# A nanobody on the strands and loops of a bacterial glycosidase domain

The surface covered by this nanobody lay across several strands of a bacterial phosphodiester glycosidase domain-containing protein, bordered by loops and a stretch of helix. Every statement about binding here was inferred from predicted structures, with nothing measured in the laboratory.

Target sequence: MMQAGRATGLPDEAISQAHWIEGGDPGNVDLRSSSDRHLLIVDRDRRYLYELYNVFYDGSQWHAGSGAFFDLNANGRRPDGWTSADAAGLAILPGLVRYDEVFGSGEIGHAFRVTVRATNGYVYPASHRAGSTTGALPMGARLRLKAGRDLSGFTPAMQKIFRAMQRYGLIVADNGSDLYVSGTYDTRWNNDVLNPAFRALLASDFEVIKLGVRPPAAPTQLSIVGR

Starting nanobody: QVQLQQSGGGLVQAGGSLRLSCAASGRPVHFLNMGWFRQAPGKEREFVGGIKAFGGSTTYADSVRGRFTISRDDAKATVYLQMNSLKPEDTAVYYCATPEGFPGELEPEYFRIWGQGTQVTVSS

This is the structural model for those sequences.
Amino acid sequence: MMQAGRATGLPDEAISQAHWIEGGDPGNVDLRSSSDRHLLIVDRDRRYLYELYNVFYDGSQWHAGSGAFFDLNANGRRPDGWTSADAAGLAILPGLVRYDEVFGSGEIGHAFRVTVRATNGYVYPASHRAGSTTGALPMGARLRLKAGRDLSGFTPAMQKIFRAMQRYGLIVADNGSDLYVSGTYDTRWNNDVLNPAFRALLASDFEVIKLGVRPPAAPTQLSIVGR
Amino acid sequence: QVQLQQSGGGLVQAGGSLRLSCAASGRPVHFLNMGWFRQAPGKEREFVGGIKAFGGSTTYADSVRGRFTISRDDAKATVYLQMNSLKPEDTAVYYCATPEGFPGELEPEYFRIWGQGTQVTVSS
């Protein structure tokens, strides 16, 4: 979604319209103390991703607690010590579960963003830490749903999501609710199916895989969801 | 890709004022951390000050604090360096730069994209 008006660097619609910002409330409502308020912006022509955390429009300008720019034409990691809209310094959008990929043809070909209650440092591909809890996983750790976990009791849509967790896994991206996976906003999601299915997975169904494993090169023909 | 085009500069008497401009293209200037640097002949480039993306908080090197002001005009896609009470030791080539992101900090080592530079000469 490109910025309407173009003068401020952010879409004017996000100032007053619902559902541009995580949590659903518009930019001109100050909920920084009670909500993460992520705002994800894609420049489709240049393949640029802007991700903002804790946004608020004060009547004259936008504020953010943190944020990041990602050039989606490159397989670039942020420099060590840099955060993003997630504490790990990772892009959020590529790690979200999207309605169209779940209910479209084919399989999901990427790992998902996950939050955990506590973390300890960071490993590649993360660039930043938010905790030092002894025994906790680092930011950037990859978990995988065990290949032996039987999926036959789930709907076809849920099986597709969980096969992606078996094949590509989850990447620890922020502190938050324990083992919480995020999706893009879409009114077509059925949380009465999603929530029980996710709750059926136990922590023991997951395994930690090699930390710091380098990912393959970034895709060169990525199409970005507009907002 | 961000490109930075500088303007302003020139010769000014000690005690005078000058404003430098840095126009950004390729990305909205509101999304850019922007820094000003200067390099006198025979010296290393030094940080003068900067302005953060979003919110626009500024920081300054001790040698210019209170005399120099950085501002941003989103509509003109331009960052300014207003230099007041100029001294001969402010004579240098001035550069604007951006790290092409908002890392939360204005650390000089992260600046990657540079303007072409403009000469400021302060005569006694």

Residues are numbered sequentially along each chain, not by an antibody scheme. Each design added mutations to the working design, the best nanobody up to that point, and was compared with it. The starting nanobody had no reliably modelled position on the target, so its residues had no assignable contacts.

## The binder's three CDR loops

The first design changed Pro28 to Gly and Phe31 to Leu, both in CDR1. Predicted affinity decreased. The binding mode remained uncertain, so no contact could explain the result.

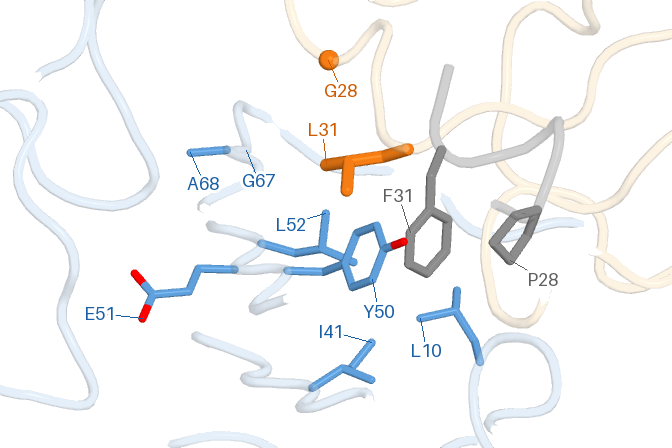
Pro28 to Gly and Phe31 to Leu near target Leu10, Tyr50 and Leu52, with old side chains gray, new ones orange and target residues blue. Throughout, dashed lines are the polar contacts of just the one model drawn; the discussion ignores those that don't recur across predictions.

The second changed Phe54 to Tyr in CDR2 and Pro103 to Ile in CDR3, adding a hydroxyl and removing a backbone constraint. The pair was expected to reduce affinity, and the nanobody's placement stayed unresolved.

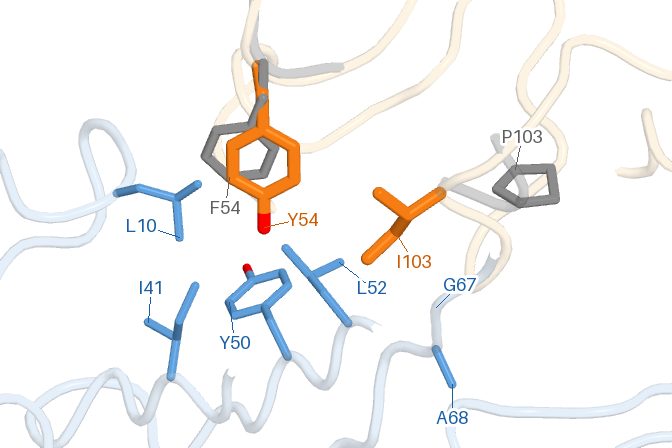
Phe54 to Tyr and Pro103 to Ile, with the old binder laid onto the new pose, and target Tyr50, Leu52 and Gly67.

Next came Phe31 to Ile in CDR1 and Pro99 to Ala in CDR3, each a smaller side chain. Again predicted affinity fell, with no dependable interface to interpret.

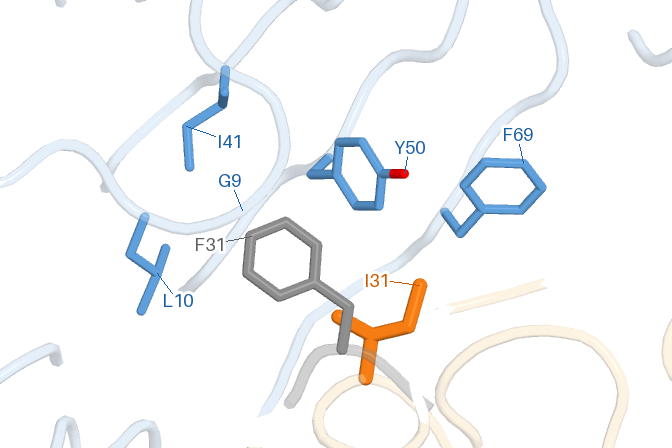
Phe31 to Ile with target Leu10, Ile41 and Tyr50.

The fourth design combined Pro28 to Gln, a polar replacement, with Phe54 to Leu, an aliphatic one. It too was expected to reduce affinity and had no settled binding mode.

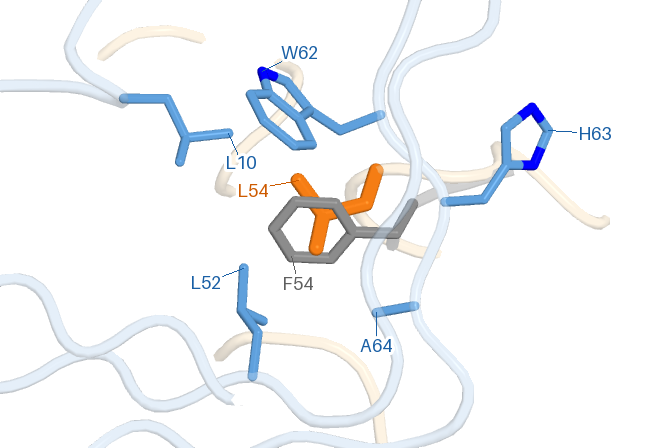
Phe54 to Leu with target Leu52, Trp62, His63 and Ala64.

Pro99 to Val and Glu100 to Phe made the start of CDR3 more hydrophobic. Predicted affinity decreased, and the model still could not place the nanobody reliably. The starting sequence remained the working design.

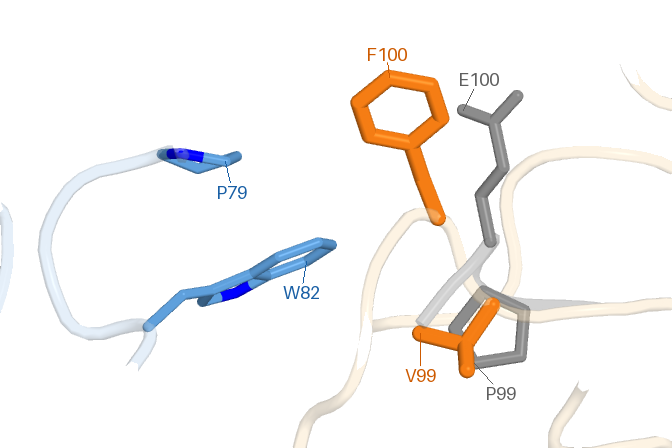
Pro99 to Val and Glu100 to Phe, with the old binder laid onto the new pose, and target Pro79 and Trp82.

## The middle of CDR3

The sixth design changed Gly101 to Ser and Glu107 to Arg, neither of which had known partners. Predicted affinity increased, and both mutations entered the working design. A defined interface emerged, in which Ser101 hydrogen-bonded to the backbone of target Phe69 and to target Arg78, while Arg107 made no lasting contact. The small hydroxyl plausibly anchored CDR3, although the charge reversal at 107 may also have helped.

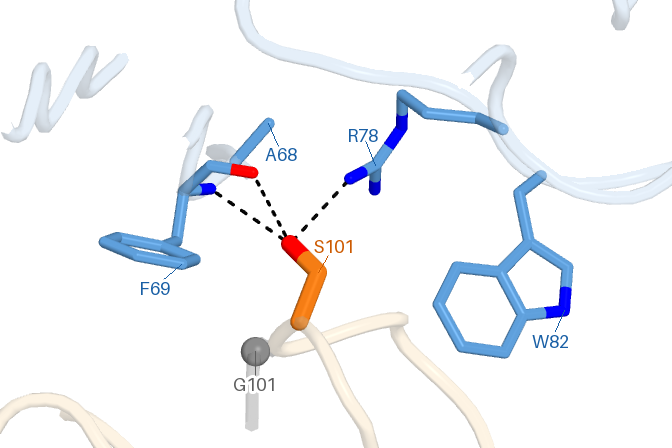
Gly101 to Ser with target Ala68, Phe69, Arg78 and Trp82.

Ser101 to Gly then removed that hydroxyl, alongside Pro103 to Asn at a residue that had only brushed target Arg78 and Trp82. The combination was expected to reduce affinity. Gly101 merely grazed target Trp82, Asn103 made only glancing contacts, and binder Pro99 came to rest on the same tryptophan. The missing serine hydrogen bonds were a likely cause, though the asparagine was not tested separately.

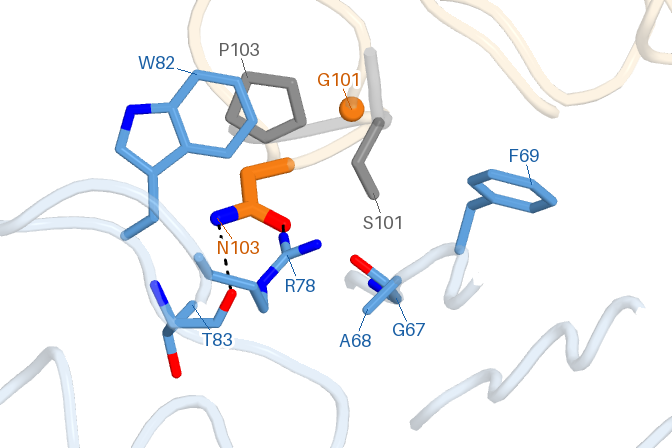
Ser101 to Gly and Pro103 to Asn with target Phe69, Arg78, Trp82 and Thr83.

## CDR1 and its neighboring loops

The eighth design changed Gly26 to Thr and Pro28 to Glu. The glycine had lightly touched target Arg46, Tyr48 and Tyr50, and the proline had lain against target Gly9 and Tyr50. Predicted affinity decreased sharply, and the defined binding mode was lost. Glycine and proline both shape backbones in unusual ways, so replacing them may have distorted CDR1.

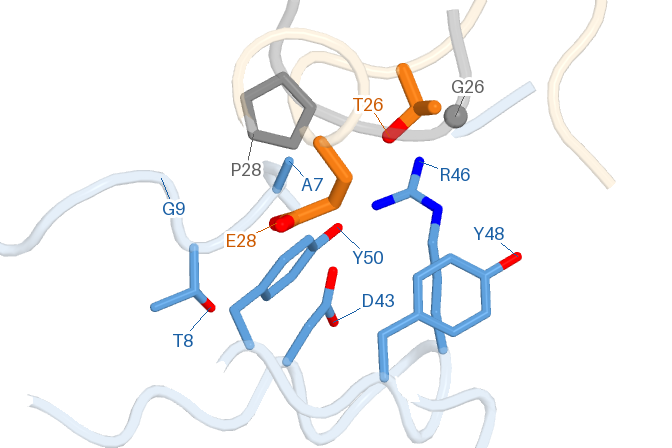
Gly26 to Thr and Pro28 to Glu, laid onto the earlier design's pose, with target Gly9, Arg46, Tyr48 and Tyr50.

Arg27 to Tyr was paired with Phe54 to Met. The arginine had rested on target Tyr48, Tyr50 and Phe69, and the phenylalanine on target Leu10, Leu52, Trp62, His63 and Ala64. A large reduction in affinity was expected, and the nanobody could no longer be placed reliably. Arginine's long, positively charged side chain suits aromatic surroundings, which may have mattered, but two well-packed residues had changed at once.

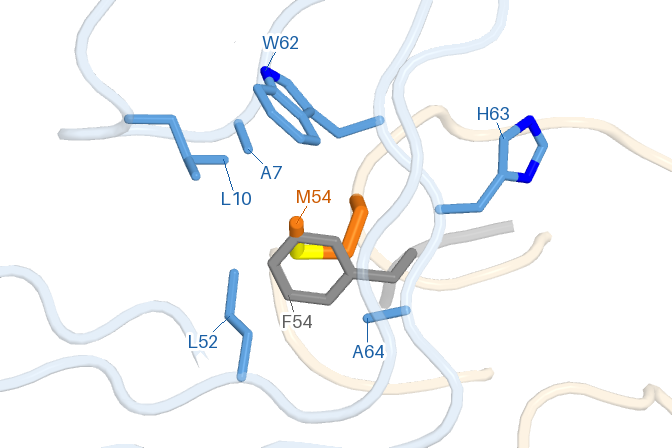
Phe54 to Met with target Leu10, Leu52, Trp62, His63 and Ala64.

The tenth design introduced His30 to Phe and Pro103 to Asp. His30 had leaned on target Gln61 and hydrogen-bonded to the backbone of target Trp62, whereas Pro103 had only skimmed target Arg78 and Trp82. These mutations were expected to enhance affinity and were carried forward.

Phe30 packed against target Trp62, which binder Phe54 no longer touched. Asp103 lay against target Trp82 and Thr83 and hydrogen-bonded to the latter's backbone. Elsewhere, binder Ser101 packed on target Phe69, the backbone of binder Gly104 bonded to target Ser66, and binder Arg107 bonded to the backbone of target Gly81. CDR3 seemed better seated, perhaps because a carboxylate readily accepts a backbone hydrogen bond, though Phe30 could have shared the credit.

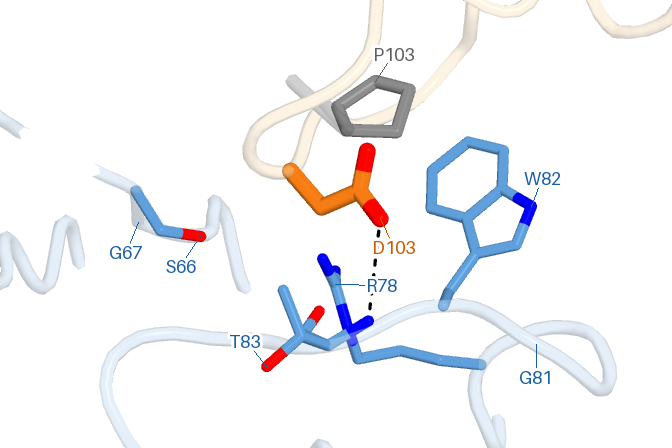
Pro103 to Asp with target Arg78, Gly81, Trp82 and Thr83.

## The target's Trp82 loop and adjoining strands

Arg107 to Tyr and Tyr110 to Met altered two binder residues that had packed on target Trp82. The arginine had also bonded to target Gly81, and the tyrosine had covered target Pro79. Predicted affinity dropped steeply. Neither replacement kept a stable contact, the nanobody shifted, and Ser101 lost its hold on target Phe69 and Arg78. New contacts, including a salt bridge from binder Asp103 to target Arg78, did not compensate. The original pair had probably helped hold CDR3 in place.

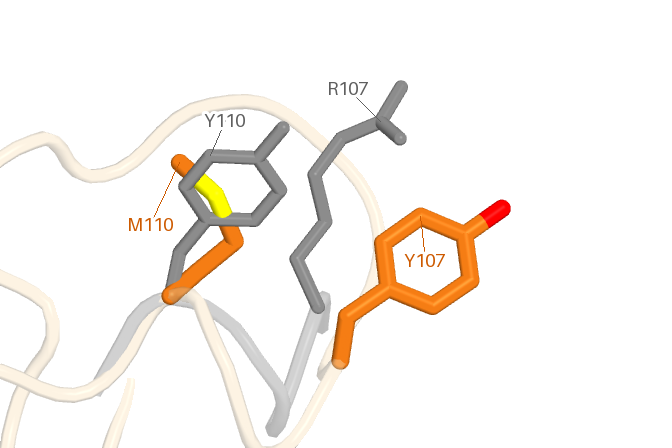
Arg107 to Tyr and Tyr110 to Met, with the old binder laid onto the new pose and no target residue close enough to be drawn.

The twelfth design changed Phe31 to Ile and Phe102 to Tyr. Phe31 had contacted target Ile41, Tyr50 and Leu52. Phe102 had lain on target Leu52, Gly67, Ala68 and Phe69, its backbone bonded to target Arg78. The pair was expected to reduce affinity greatly, and no reliable binding mode remained. Isoleucine may have underfilled one largely nonpolar site, or the tyrosine hydroxyl may have crowded the other.

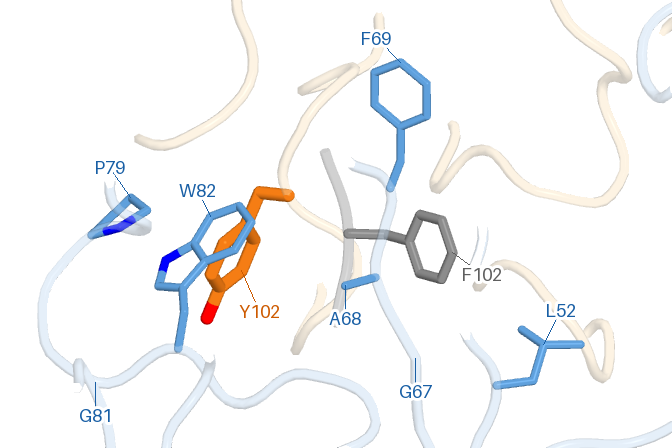
Phe102 to Tyr, laid onto the earlier design's pose, with target Leu52, Gly67, Ala68 and Phe69.

Ser101 to Phe and Arg107 to Leu replaced the side chains bonded to target Phe69, Arg78 and Gly81 with hydrophobic ones. The decrease in predicted affinity was large. Phe101 packed on target Pro79 and Trp82, but Leu107 found no steady partner. Binder Phe102 also lost its bond to target Arg78, and binder Asp103 let go of target Thr83. Added nonpolar contact was apparently a poor substitute for the hydrogen-bond network.

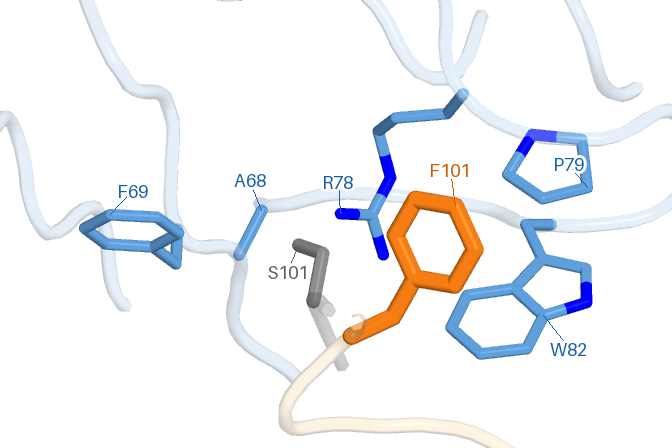
Ser101 to Phe with target Phe69, Arg78, Pro79 and Trp82.

Ser101 to Val and Asp103 to Thr put branched side chains at the positions that had bonded to target Phe69, Arg78 and Thr83. Predicted affinity decreased markedly, and the interface became undefined. Valine cannot reproduce serine's side-chain hydrogen bonds, and threonine lacks aspartate's charge and reach, so either could have loosened the loop.

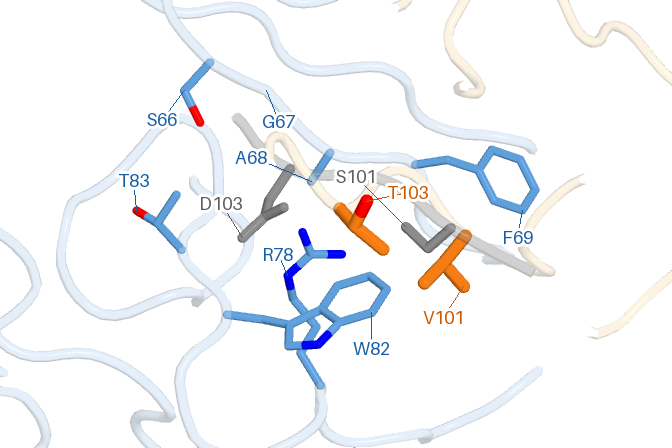
Ser101 to Val and Asp103 to Thr, laid onto the earlier design's pose, with target Phe69, Arg78, Trp82 and Thr83.

## CDR2 and the target's Leu52 patch

The fifteenth design changed Gly26 to Phe, at a position lightly touching target Arg46 and Tyr48, and Phe54 to Tyr, at one packed on target Leu52 and Ala64. It was expected to reduce affinity substantially. Phe26 lay against target Arg46, Tyr54 hydrogen-bonded to the backbones of target Gly67 and Ala68, and the salt bridge from binder Asp103 to target Arg78 reappeared. However, Ser101 lost its grip on target Phe69, and binder Phe31 left target Ile41. The new contacts may have come at the cost of displacing more useful ones.

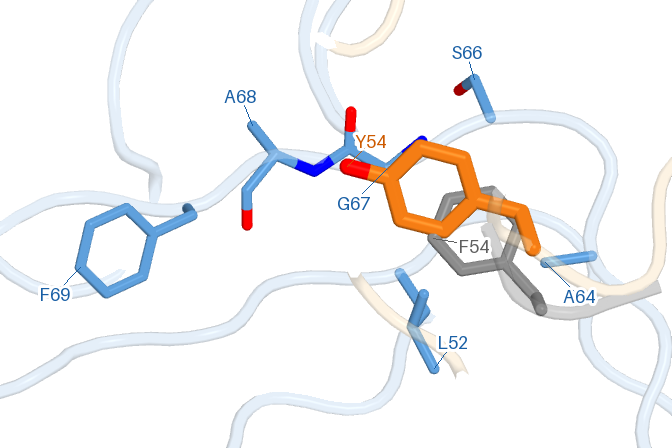
Phe54 to Tyr with target Leu52, Ala64, Gly67 and Ala68.

Phe54 to Val was then combined with Glu100 to Pro. The phenylalanine had rested on target Leu52 and Ala64, and the glutamate had just grazed target Phe69. Predicted affinity increased greatly, and both mutations were kept. Val54 nestled against target Leu52, Trp62, His63 and Ala64. Pro100 still only grazed target Phe69, while Ser101 stopped packing on that residue but retained its hydrogen bonds. Compact valine may have fitted better beside binder Phe30, and proline may have stiffened CDR3, but the contacts could not apportion the gain.

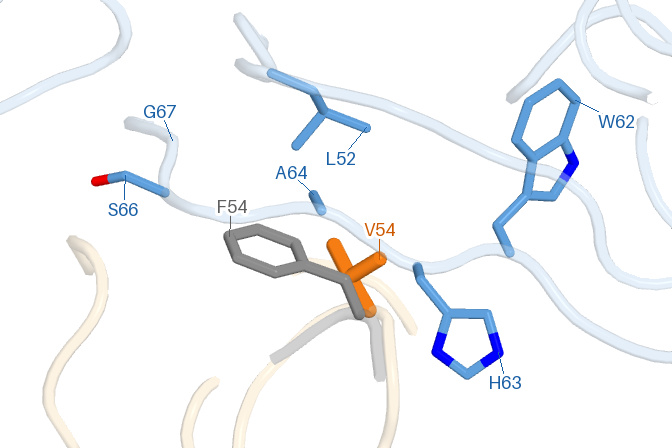
Phe54 to Val with target Leu52, Trp62, His63 and Ala64.

## The interface as a whole

That design was the best overall, with a confidently modelled interface and a predicted affinity far above the starting nanobody's. It carried His30 to Phe, Phe54 to Val, Glu100 to Pro, Gly101 to Ser, Pro103 to Asp and Glu107 to Arg.

Its sequence: QVQLQQSGGGLVQAGGSLRLSCAASGRPVFFLNMGWFRQAPGKEREFVGGIKAVGGSTTYADSVRGRFTISRDDAKATVYLQMNSLKPEDTAVYYCATPPSFDGELRPEYFRIWGQGTQVTVSS

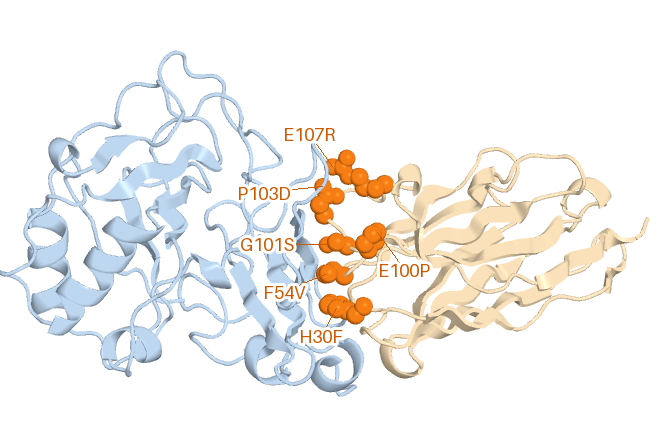
The whole final complex, with the target pale blue, the binder pale orange and side chains that differ from the start as orange spheres.

The predictions favored nonpolar cover for the target's Leu10, Tyr50, Leu52 and Trp62, shared among the binder's phenylalanines at 30, 31 and 102 and a compact valine at 54. In CDR1 they favored keeping Gly26 and Pro28, with Arg27 lying against target Tyr48, Tyr50 and Phe69.

In CDR3, after a proline at 100, they favored polar side chains that reached the target's backbone: a small serine at 101 for target Phe69, an aspartate at 103 for target Thr83 and an arginine at 107 for target Gly81. The serine also engaged target Arg78, while binder Tyr110 covered target Pro79 and Trp82.

The predictions disfavored designs with hydrophobic replacements at 101 or 107, tyrosine at 54 or 102, or smaller aliphatic residues at 31. New contacts did not pay when Ser101 lost its bond to the target's backbone. Because every mutation was tested with a partner, these preferences are firmer for the combinations than for any single residue.